Biochemist: The target is a YfcL family protein, and the binder is a nanobody of 121 residues.

Target sequence: MLSEYESYLLDKIDSRVEHATDDELFAGGYLQGHITLAIAELEQENNMQLEALRARVEESIKKAIKAGELSPPDQVLVLSTWNDLVNSIN

Starting nanobody: QVQLQESGGGLVQPGGSLRLSCAASGFTGPTFEMSWVRQAPGEGREWVSVIYNKSGLKYYVDSVKGRFTIARDNVKNTLYLLMDSLKSDDTAVYYCAKRPQLSPFEFGRYWGQGTQVTVSS

Co-folded model of the target and the binder:
């Protein structure tokens, strides 16, 4: 269920907050928005697969990069944080 | 309201120097990341340099390494770009930019209005 993936990912991000660096706080908050948006879109499409969530969030971040939202170091930070989070589900 | 105002651009000859300034206001917390981005006529935006407040990490695009220096005055909340050994390829509008606030549905970055740098003989 996508809602279980969402709860897991958001809880994992939240558990990091107490000891997070400023960069980690930024990456976590930034990713929460992309995760929430991707899940809302996938639910409207009736696509509940983890692989779809992984792809949609990555696509959402790559679109944001193309739009100039993230500096080159922040691109690395955000993508690596996402990979760590989503891979922890498996 | 976050506001970014660039200044210090102008017309210089090749080999010349300029110092750009970006006055930042309208936010209440530490500024964690600020940057300079440039756009030449008919081209896309290019990240020139980034500075991280806490770590002191600095990033420069390869074409400006050794010629440009990014610096920040946290007391005045002002970002600088010291440009030396300017080349015609450095001609562009230079924008000051700040990392997005933690707004999950705001995908834009805060940008200034830009300052023109023209390197021409």
């Amino acid at each position: 269920m996508l809602s279980e993936y969402e709860s897991y990912l958001l809880d994992k991000i939240d558990s990091r907050v107490e000891h997070a660096t400023d960069d980690e706080l930024f990456a976590g908050g930034y990713l929460q928005g992309h995760i929430t948006l991707a899940i809302a879109e996938l639910e409207q499409e009736n696509n509940m697969q983890l692989e779809a969530l992984r792809a949609r969030v990555e696509e959402s971040i790559k679109k944001a990069i193309k739009a100039g939202e993230l500096s080159p170091p922040d691109q690395v930070l955000v993508l690596s944080t996402w990979n760590d989070l989503v891979n922890s589900i498996n | 309201q976050v506001q970014l105002q660039e200044s210090g651009g102008g017309l210089v000859q090749p080999g010349g120097s300029l110092r750009l300034s970006c006055a930042a206001s309208g936010f209440t917390g530490p500024t964690f990341e600020m940057s300079w981005v440039r756009q030449a006529p008919g081209e896309g935006r290019e990240w020139v340099s980034v500075i991280y407040n806490k770590s002191g990490l600095k990033y420069y695009v390869d074409s400006v390494k050794g010629r440009f220096t990014i610096a920040r005055d946290n007391v005045k909340n002002t970002l600088y770009l010291l440009m030396d050994s300017l080349k015609s390829d450095d001609t562009a509008v230079y924008y000051c930019a700040k990392r997005p606030q933690l707004s999950p549905f705001e995908f834009g970055r805060y940008w200034g209005q830009g300052t023109q740098v023209t390197v021409s003989s």

Where do they meet?

Structural biologist: At a site combining helices, which carry the target's Phe26 and acidic Asp22, Asp23 and Asp74, with a loop from Gly68 to Ser71. Every structure and outcome here is a computed prediction, not an assay result. Numbering runs sequentially along each chain rather than by an antibody scheme. Each trial makes replacements in the parent sequence, meaning the best nanobody so far.

Biochemist: What happens with proline 30 to serine and arginine 109 to asparagine?

Structural biologist: The pair ranks worse. Pro30 has no steady contact, whereas Arg109, in CDR3, hydrogen bonds to the backbone of the target's Glu69. The variant has no reliable pose, so its contacts are unknown.

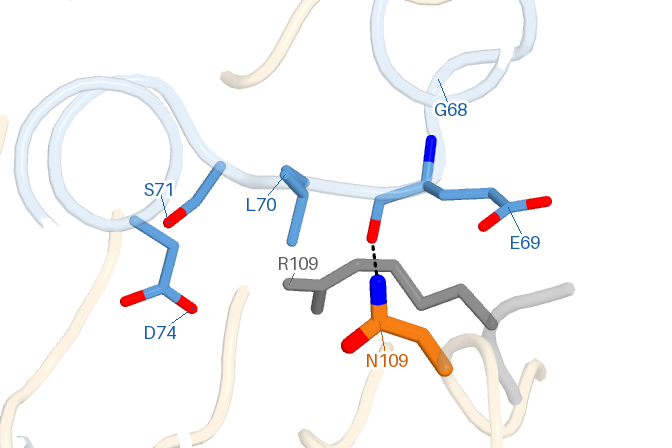
Arginine 109 to asparagine near target Glu69 and Asp74, with the old side chain gray, the new one orange and target residues blue. The close-ups each come from a single predicted structure, whose polar contacts are dashed; some don't hold up in repeat predictions, and the text doesn't count them.

Biochemist: And phenylalanine 32 to tyrosine with arginine 99 to glycine?

Structural biologist: That is a far poorer predicted binder. In the parent sequence, Phe32 in CDR1 rests against target Asp22, while Arg99 in CDR3 meets target Phe26 and forms salt bridges with Asp23 and Asp74. Glycine offers neither bulk nor charge, which may be why no convincing pose emerges.

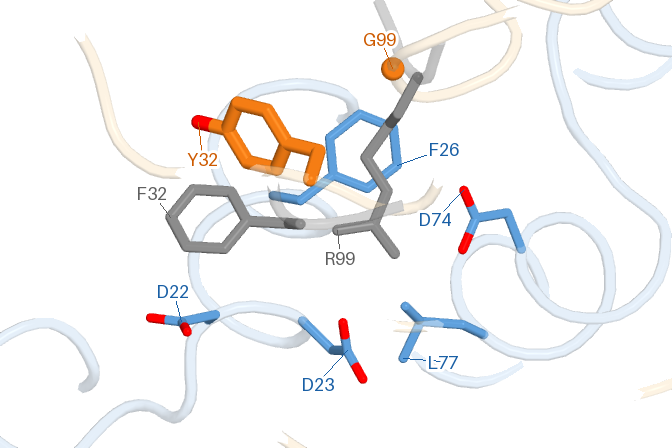
Arginine 99 to glycine and phenylalanine 32 to tyrosine, overlaid on the parent pose near target Asp22, Asp23 and Phe26.

Biochemist: How about glutamate 33 to serine with phenylalanine 107 to lysine?

Structural biologist: They are predicted to be damaging. Glu33 hydrogen bonds to target Ser71, despite the like charge of Asp74 nearby, and Phe107 lies against target His34 and Leu37. Lysine may suit that packing poorly, but the variant's placement is uncertain.

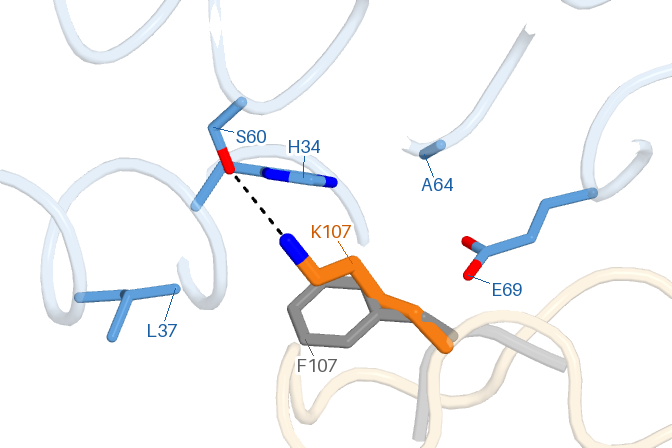
Phenylalanine 107 to lysine beside target His34 and Leu37.

Biochemist: What of arginine 99 to asparagine with phenylalanine 107 to tyrosine?

Structural biologist: This trial ranks worse, without a dependable pose. Tyrosine keeps the aromatic ring, but short, neutral asparagine cannot form arginine's salt bridges, making it the likelier cause.

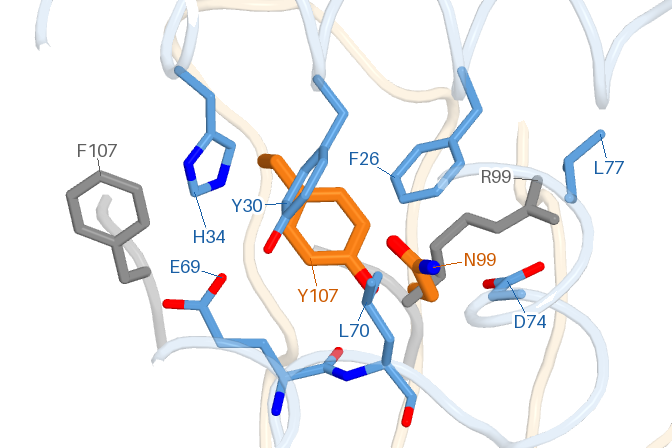
Phenylalanine 107 to tyrosine and arginine 99 to asparagine, overlaid on the parent pose near target Phe26, His34 and Asp74.

Biochemist: And tyrosine 59 to glutamate with arginine 99 to isoleucine?

Structural biologist: The result is a poorer predicted binder. Tyr59, in CDR2, lies against target Pro72 and Pro73, and aromatic rings pair well with proline. Losing either that ring or the arginine could matter, and no clear pose separates the two.

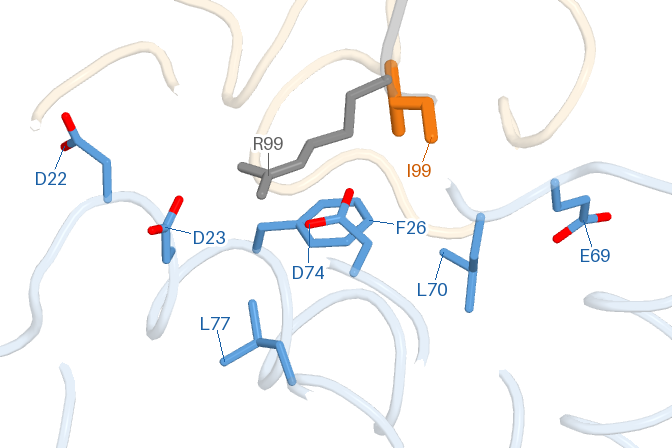
Arginine 99 to isoleucine, overlaid on the parent pose near target Asp23, Phe26 and Asp74.

Biochemist: How does glutamate 33 to serine fare with arginine 109 to glutamine?

Structural biologist: It ranks worse. Both original residues hydrogen bond to the target loop, at Ser71 and Glu69. The replacements are polar too, but the pose is too uncertain to say whether they reach it.

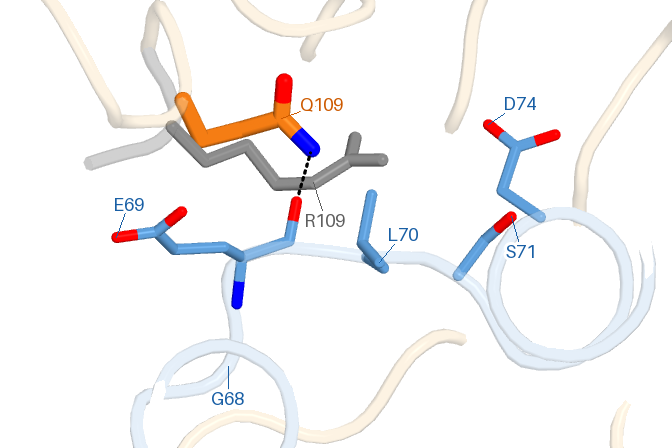
Arginine 109 to glutamine near target Glu69 and Ser71.

Biochemist: And leucine 102 to tryptophan with arginine 109 to threonine?

Structural biologist: That combination is predicted to be damaging. Leu102 fits against target Phe26 and Gly29, where tryptophan may be too bulky, and threonine lacks arginine's reach. Without a trustworthy pose, both ideas remain conjecture.

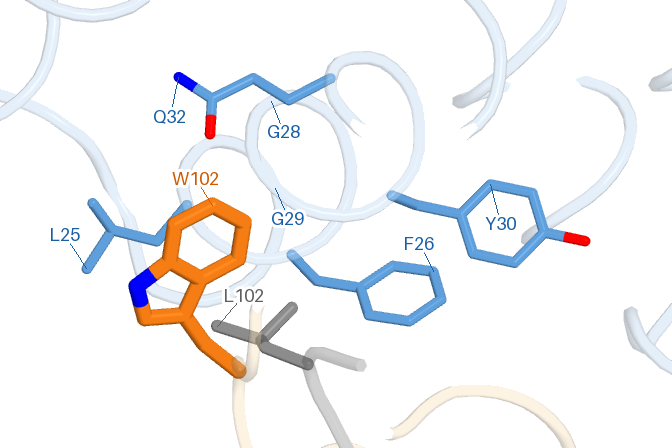
Leucine 102 to tryptophan, overlaid on the parent pose near target Phe26 and Gly29.

Biochemist: What about methionine 34 to glutamate with glycine 108 to tyrosine?

Structural biologist: This ranks better and becomes the parent sequence. Gly108 only grazes target Glu69, and neither new residue makes steady contact, but the pose shifts. The binder's Phe32, Val50 and Phe105 gain packing against target Phe26, Pro73 and Gln32, respectively. Meanwhile Arg99 loses its salt bridge to target Asp23, and Tyr52 and Leu102 lose packing against target Asp74 and Phe26. The benefit may be indirect, perhaps through loop shape.

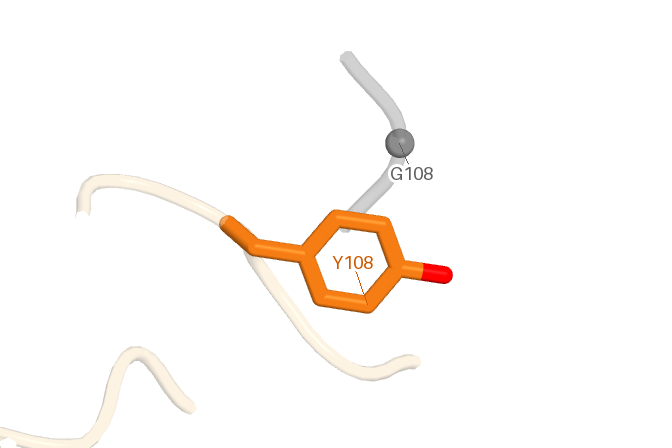
Glycine 108 to tyrosine, with the old binder overlaid on the new pose and no target residue close enough to draw.

Biochemist: And tyrosine 52 to lysine with lysine 54 to tyrosine?

Structural biologist: The swap ranks worse. Lys52 keeps the packing against target Asp23 and Pro73 and trades tyrosine's hydrogen bonds to Asp74 for salt bridges with both aspartates. Tyr54 loses lysine's contact with target Asp22. The pose shifts, bringing the binder's Phe107 against the target loop and taking both it and Phe32 off target Phe26. Matching charges apparently does not make up for the losses.

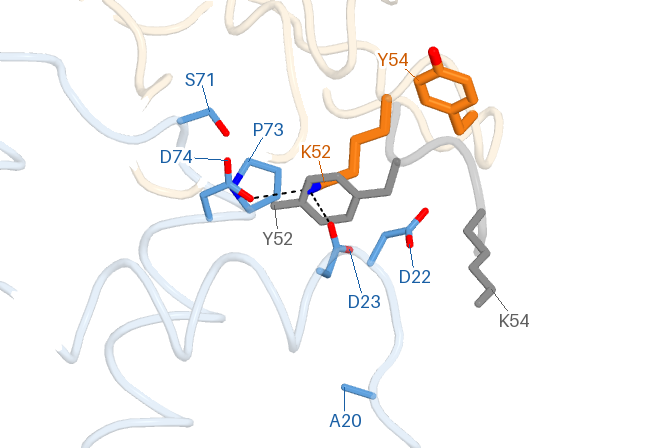
Tyrosine 52 to lysine and lysine 54 to tyrosine near target Asp22, Asp23 and Asp74.

Biochemist: What comes of lysine 58 to threonine with arginine 99 to lysine?

Structural biologist: A far poorer predicted binder, with no settled pose. Lys58 has no steady contact, while Arg99 engages target Phe26 and Asp74. Lysine preserves the charge, so arginine's reach or flat guanidinium group may be what counts.

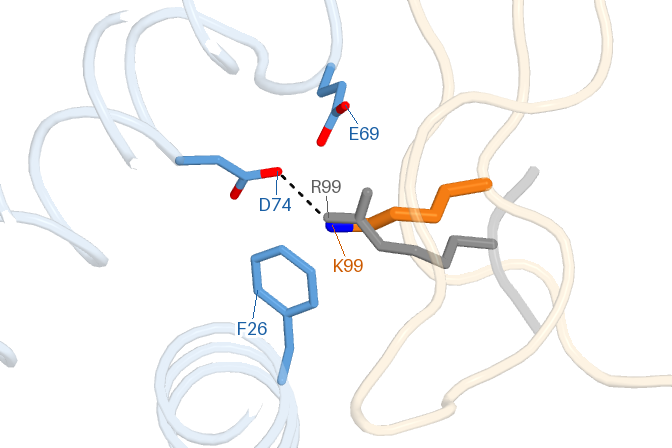
Arginine 99 to lysine beside target Phe26, Glu69 and Asp74.

Biochemist: And glutamate 33 to alanine with arginine 109 to glutamine?

Structural biologist: These are predicted to be severely damaging. Arg109 now forms a salt bridge with target Asp74 as well as its bond to Glu69. Glutamine lacks the charge, and alanine cannot reproduce Glu33's hydrogen bond to target Ser71. The variant cannot be placed reliably.

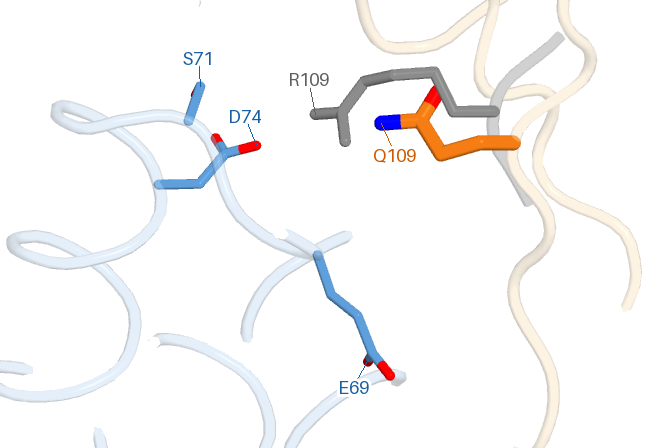
Arginine 109 to glutamine near target Glu69, Ser71 and Asp74.

Biochemist: What if glutamate 33 to alanine comes with arginine 109 to glutamate?

Structural biologist: It ranks worse than the parent sequence. Neither position keeps a steady contact. The binder's Phe105 gains target Asp14 and Val17, but Val50 leaves target Pro73, and Tyr52 loses its bond to the backbone of target Asp74.

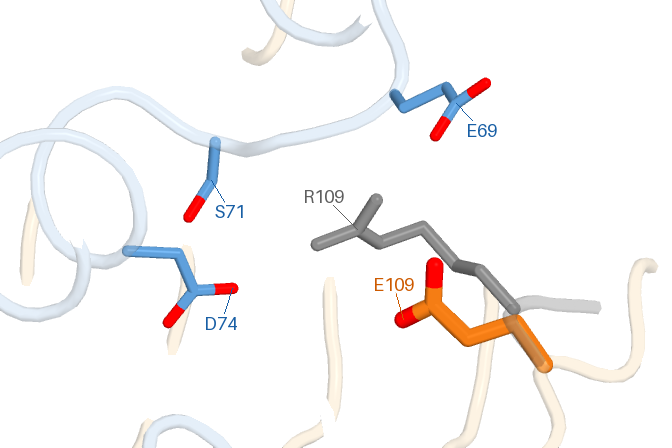
Arginine 109 to glutamate near target Glu69, Ser71 and Asp74.

Biochemist: And proline 104 to aspartate with arginine 109 to serine?

Structural biologist: This is a better predicted binder, and both replacements carry forward. Ser109 gives up arginine's contacts, and Asp104, like the proline, only brushes the target. The binder's Tyr52 leaves target Asp23, while Phe105 exchanges target Gln32 for Ile13, Val17 and Leu25. That hydrophobic packing plausibly explains the gain, though neither replacement can take sole credit. Evidently Arg109 is not indispensable.

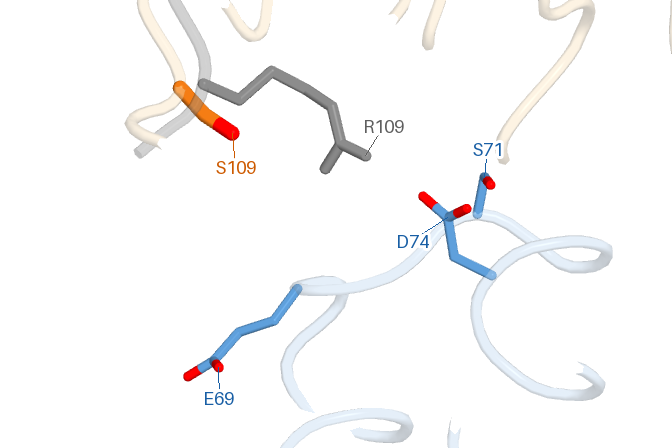
Arginine 109 to serine near target Glu69, Ser71 and Asp74.

Biochemist: How about phenylalanine 32 to tyrosine with glutamate 33 to alanine?

Structural biologist: The variant ranks worse. Tyr32 keeps the ring's contacts with target Asp22, Asp23 and Phe26 and adds a hydrogen bond to Asp23, while Ala33 removes a negative charge near target Asp74. The binder's Phe107 trades target Leu25 for Tyr30. Much of this looks favorable, so the contacts do not explain the result.

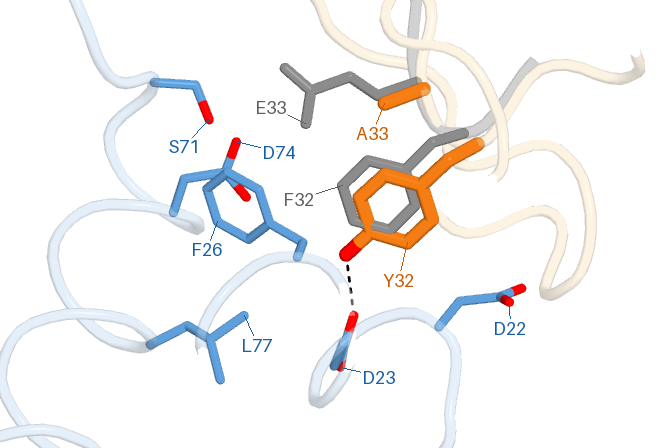
Phenylalanine 32 to tyrosine and glutamate 33 to alanine near target Asp23, Phe26 and Asp74.

Biochemist: And tyrosine 52 to phenylalanine with phenylalanine 105 to isoleucine?

Structural biologist: That ranks far worse and yields no credible pose. Tyr52 hydrogen bonds to target Ser71 and Asp74, and phenylalanine lacks its hydroxyl. Phe105 spans target Ile13, Val17, Leu25, Gly28 and Gly29, a surface that branched isoleucine may fit poorly. Either replacement could be responsible.

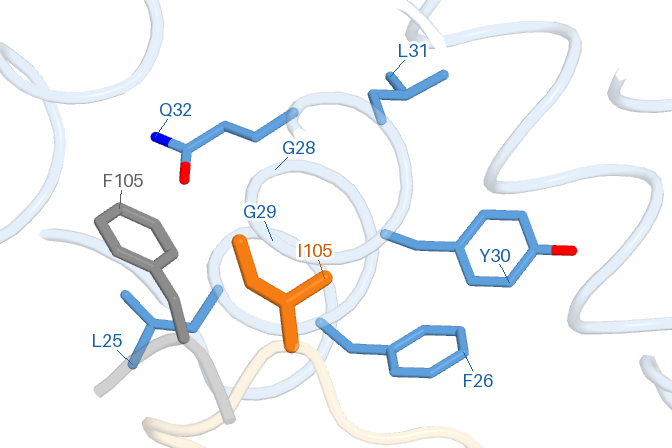
Phenylalanine 105 to isoleucine, overlaid on the parent pose near target Leu25, Gly28 and Gly29.

Biochemist: What about glutamate 33 to threonine with glutamine 101 to tryptophan?

Structural biologist: Together they are predicted to be highly damaging. Glu33 sits near target Asp74, and Gln101 merely skims target Asp22 and Leu25. Tryptophan might crowd that edge, but with the pose unresolved, the cause is unclear.

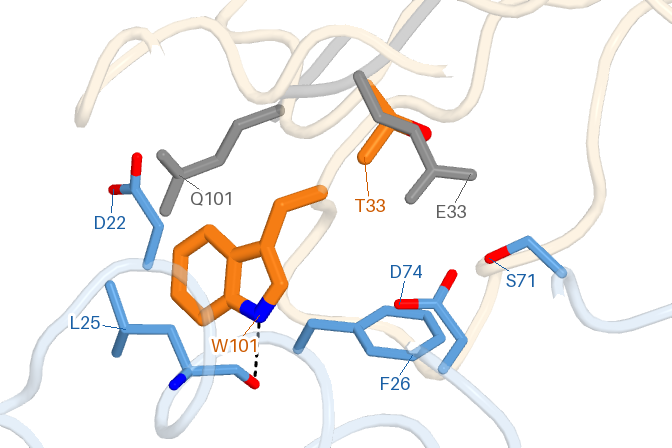
Glutamine 101 to tryptophan and glutamate 33 to threonine near target Asp22, Leu25 and Asp74.

Biochemist: And proline 100 to valine with aspartate 104 to glycine?

Structural biologist: They are predicted to be advantageous, giving a new parent sequence. Position 100 has no steady contact before or after, and Gly104 just grazes target Leu25. The binder's Phe105 adds target Asp14, while Arg99 loses its salt bridge to target Asp74. A more flexible CDR3 may seat Phe105 better.

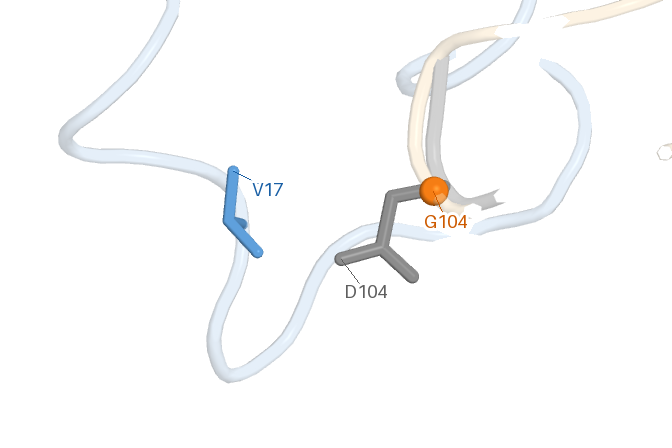
Aspartate 104 to glycine beside target Val17.

Biochemist: How does valine 50 to glutamine do with arginine 99 to tryptophan?

Structural biologist: It makes a poorer predicted binder. Gln50 turns a faint contact with target Ser71 into a hydrogen bond. Trp99 lies against target Phe26 and Tyr30 but lacks arginine's bond to the Glu69 backbone. The binder's Tyr52 also loses its bond to target Ser71 and its packing against Pro73 and Asp74, which may outweigh the gains.

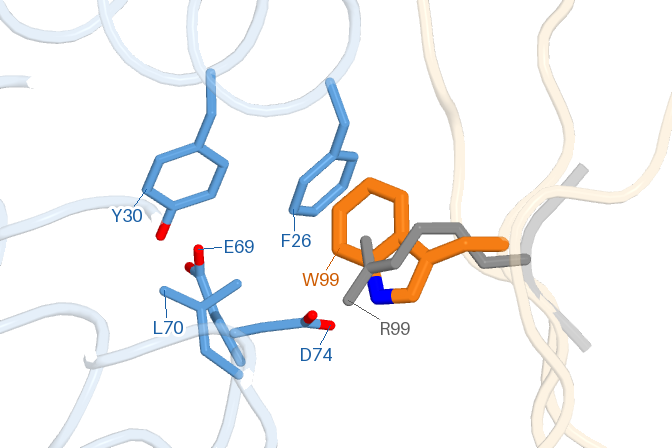
Arginine 99 to tryptophan beside target Phe26, Tyr30 and Glu69.

Biochemist: And phenylalanine 32 to tyrosine with phenylalanine 105 to glutamate?

Structural biologist: The pair is predicted to be tolerated, ranking about the same, so the parent sequence stays. Tyr32 again adds a hydrogen bond to target Asp23. Glu105 loses target Ile13 and Asp14, keeps Val17, Leu25, Gly28 and Gly29, and hydrogen bonds to Gln32. The polar gains may offset the lost packing.

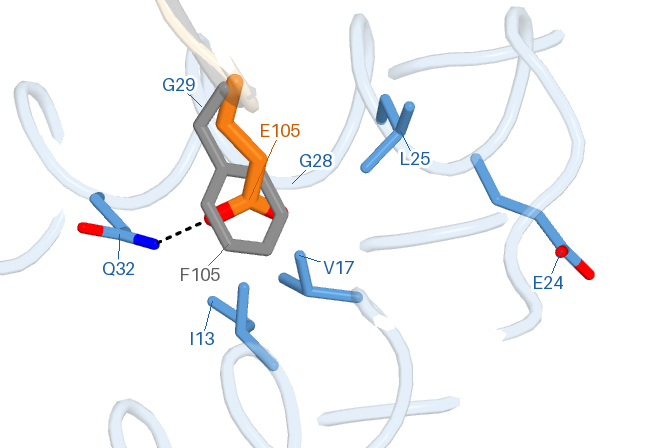
Phenylalanine 105 to glutamate among target Val17, Leu25 and Gln32.

Biochemist: Which design ranks best overall?

Structural biologist: The one carrying Glu34, Val100, Gly104, Tyr108 and Ser109. It ranks far better than the start, with moderate confidence in its predicted interface. None of these residues makes steady target contact, which suggests they act by positioning others.

Final nanobody: QVQLQESGGGLVQPGGSLRLSCAASGFTGPTFEESWVRQAPGEGREWVSVIYNKSGLKYYVDSVKGRFTIARDNVKNTLYLLMDSLKSDDTAVYYCAKRVQLSGFEFYSYWGQGTQVTVSS

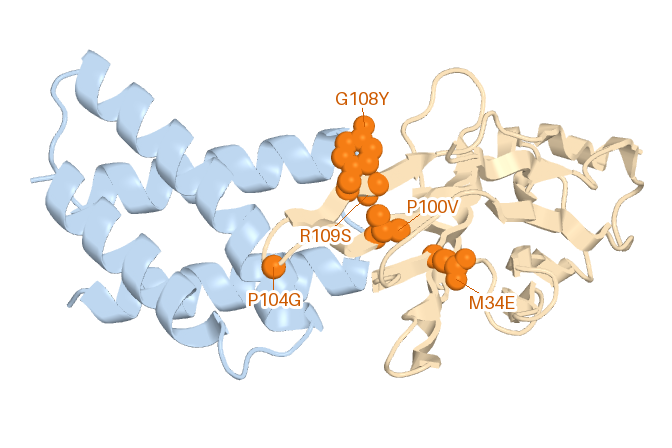
The final complex, with the target pale blue, the binder pale orange and side chains that differ from the start as orange spheres.

Biochemist: So what does this target want from a binder?

Structural biologist: The predictions favor aromatic packing supported by hydrogen bonds. On one side, the binder's Phe32 and Phe107 meet target Phe26, and Phe105 covers the patch around target Val17 and Leu25, although glutamate there is tolerated alongside Tyr32. On the other, framework Trp47 holds the target loop, Tyr59 rests on target Pro72 and Pro73, and Tyr52 supplies a ring and hydrogen bonds to target Ser71 and Asp74. Between them, arginine is favored at binder position 99, reaching target Phe26 and the Glu69 backbone.

They disfavor replacing the binder's Arg99, Tyr52 or Glu33, even though Glu33 sits beside a like charge, with the caution that every such replacement comes paired with another. They also argue against adding salt bridges or hydrogen bonds at the expense of the packing around target Phe26 and Pro73.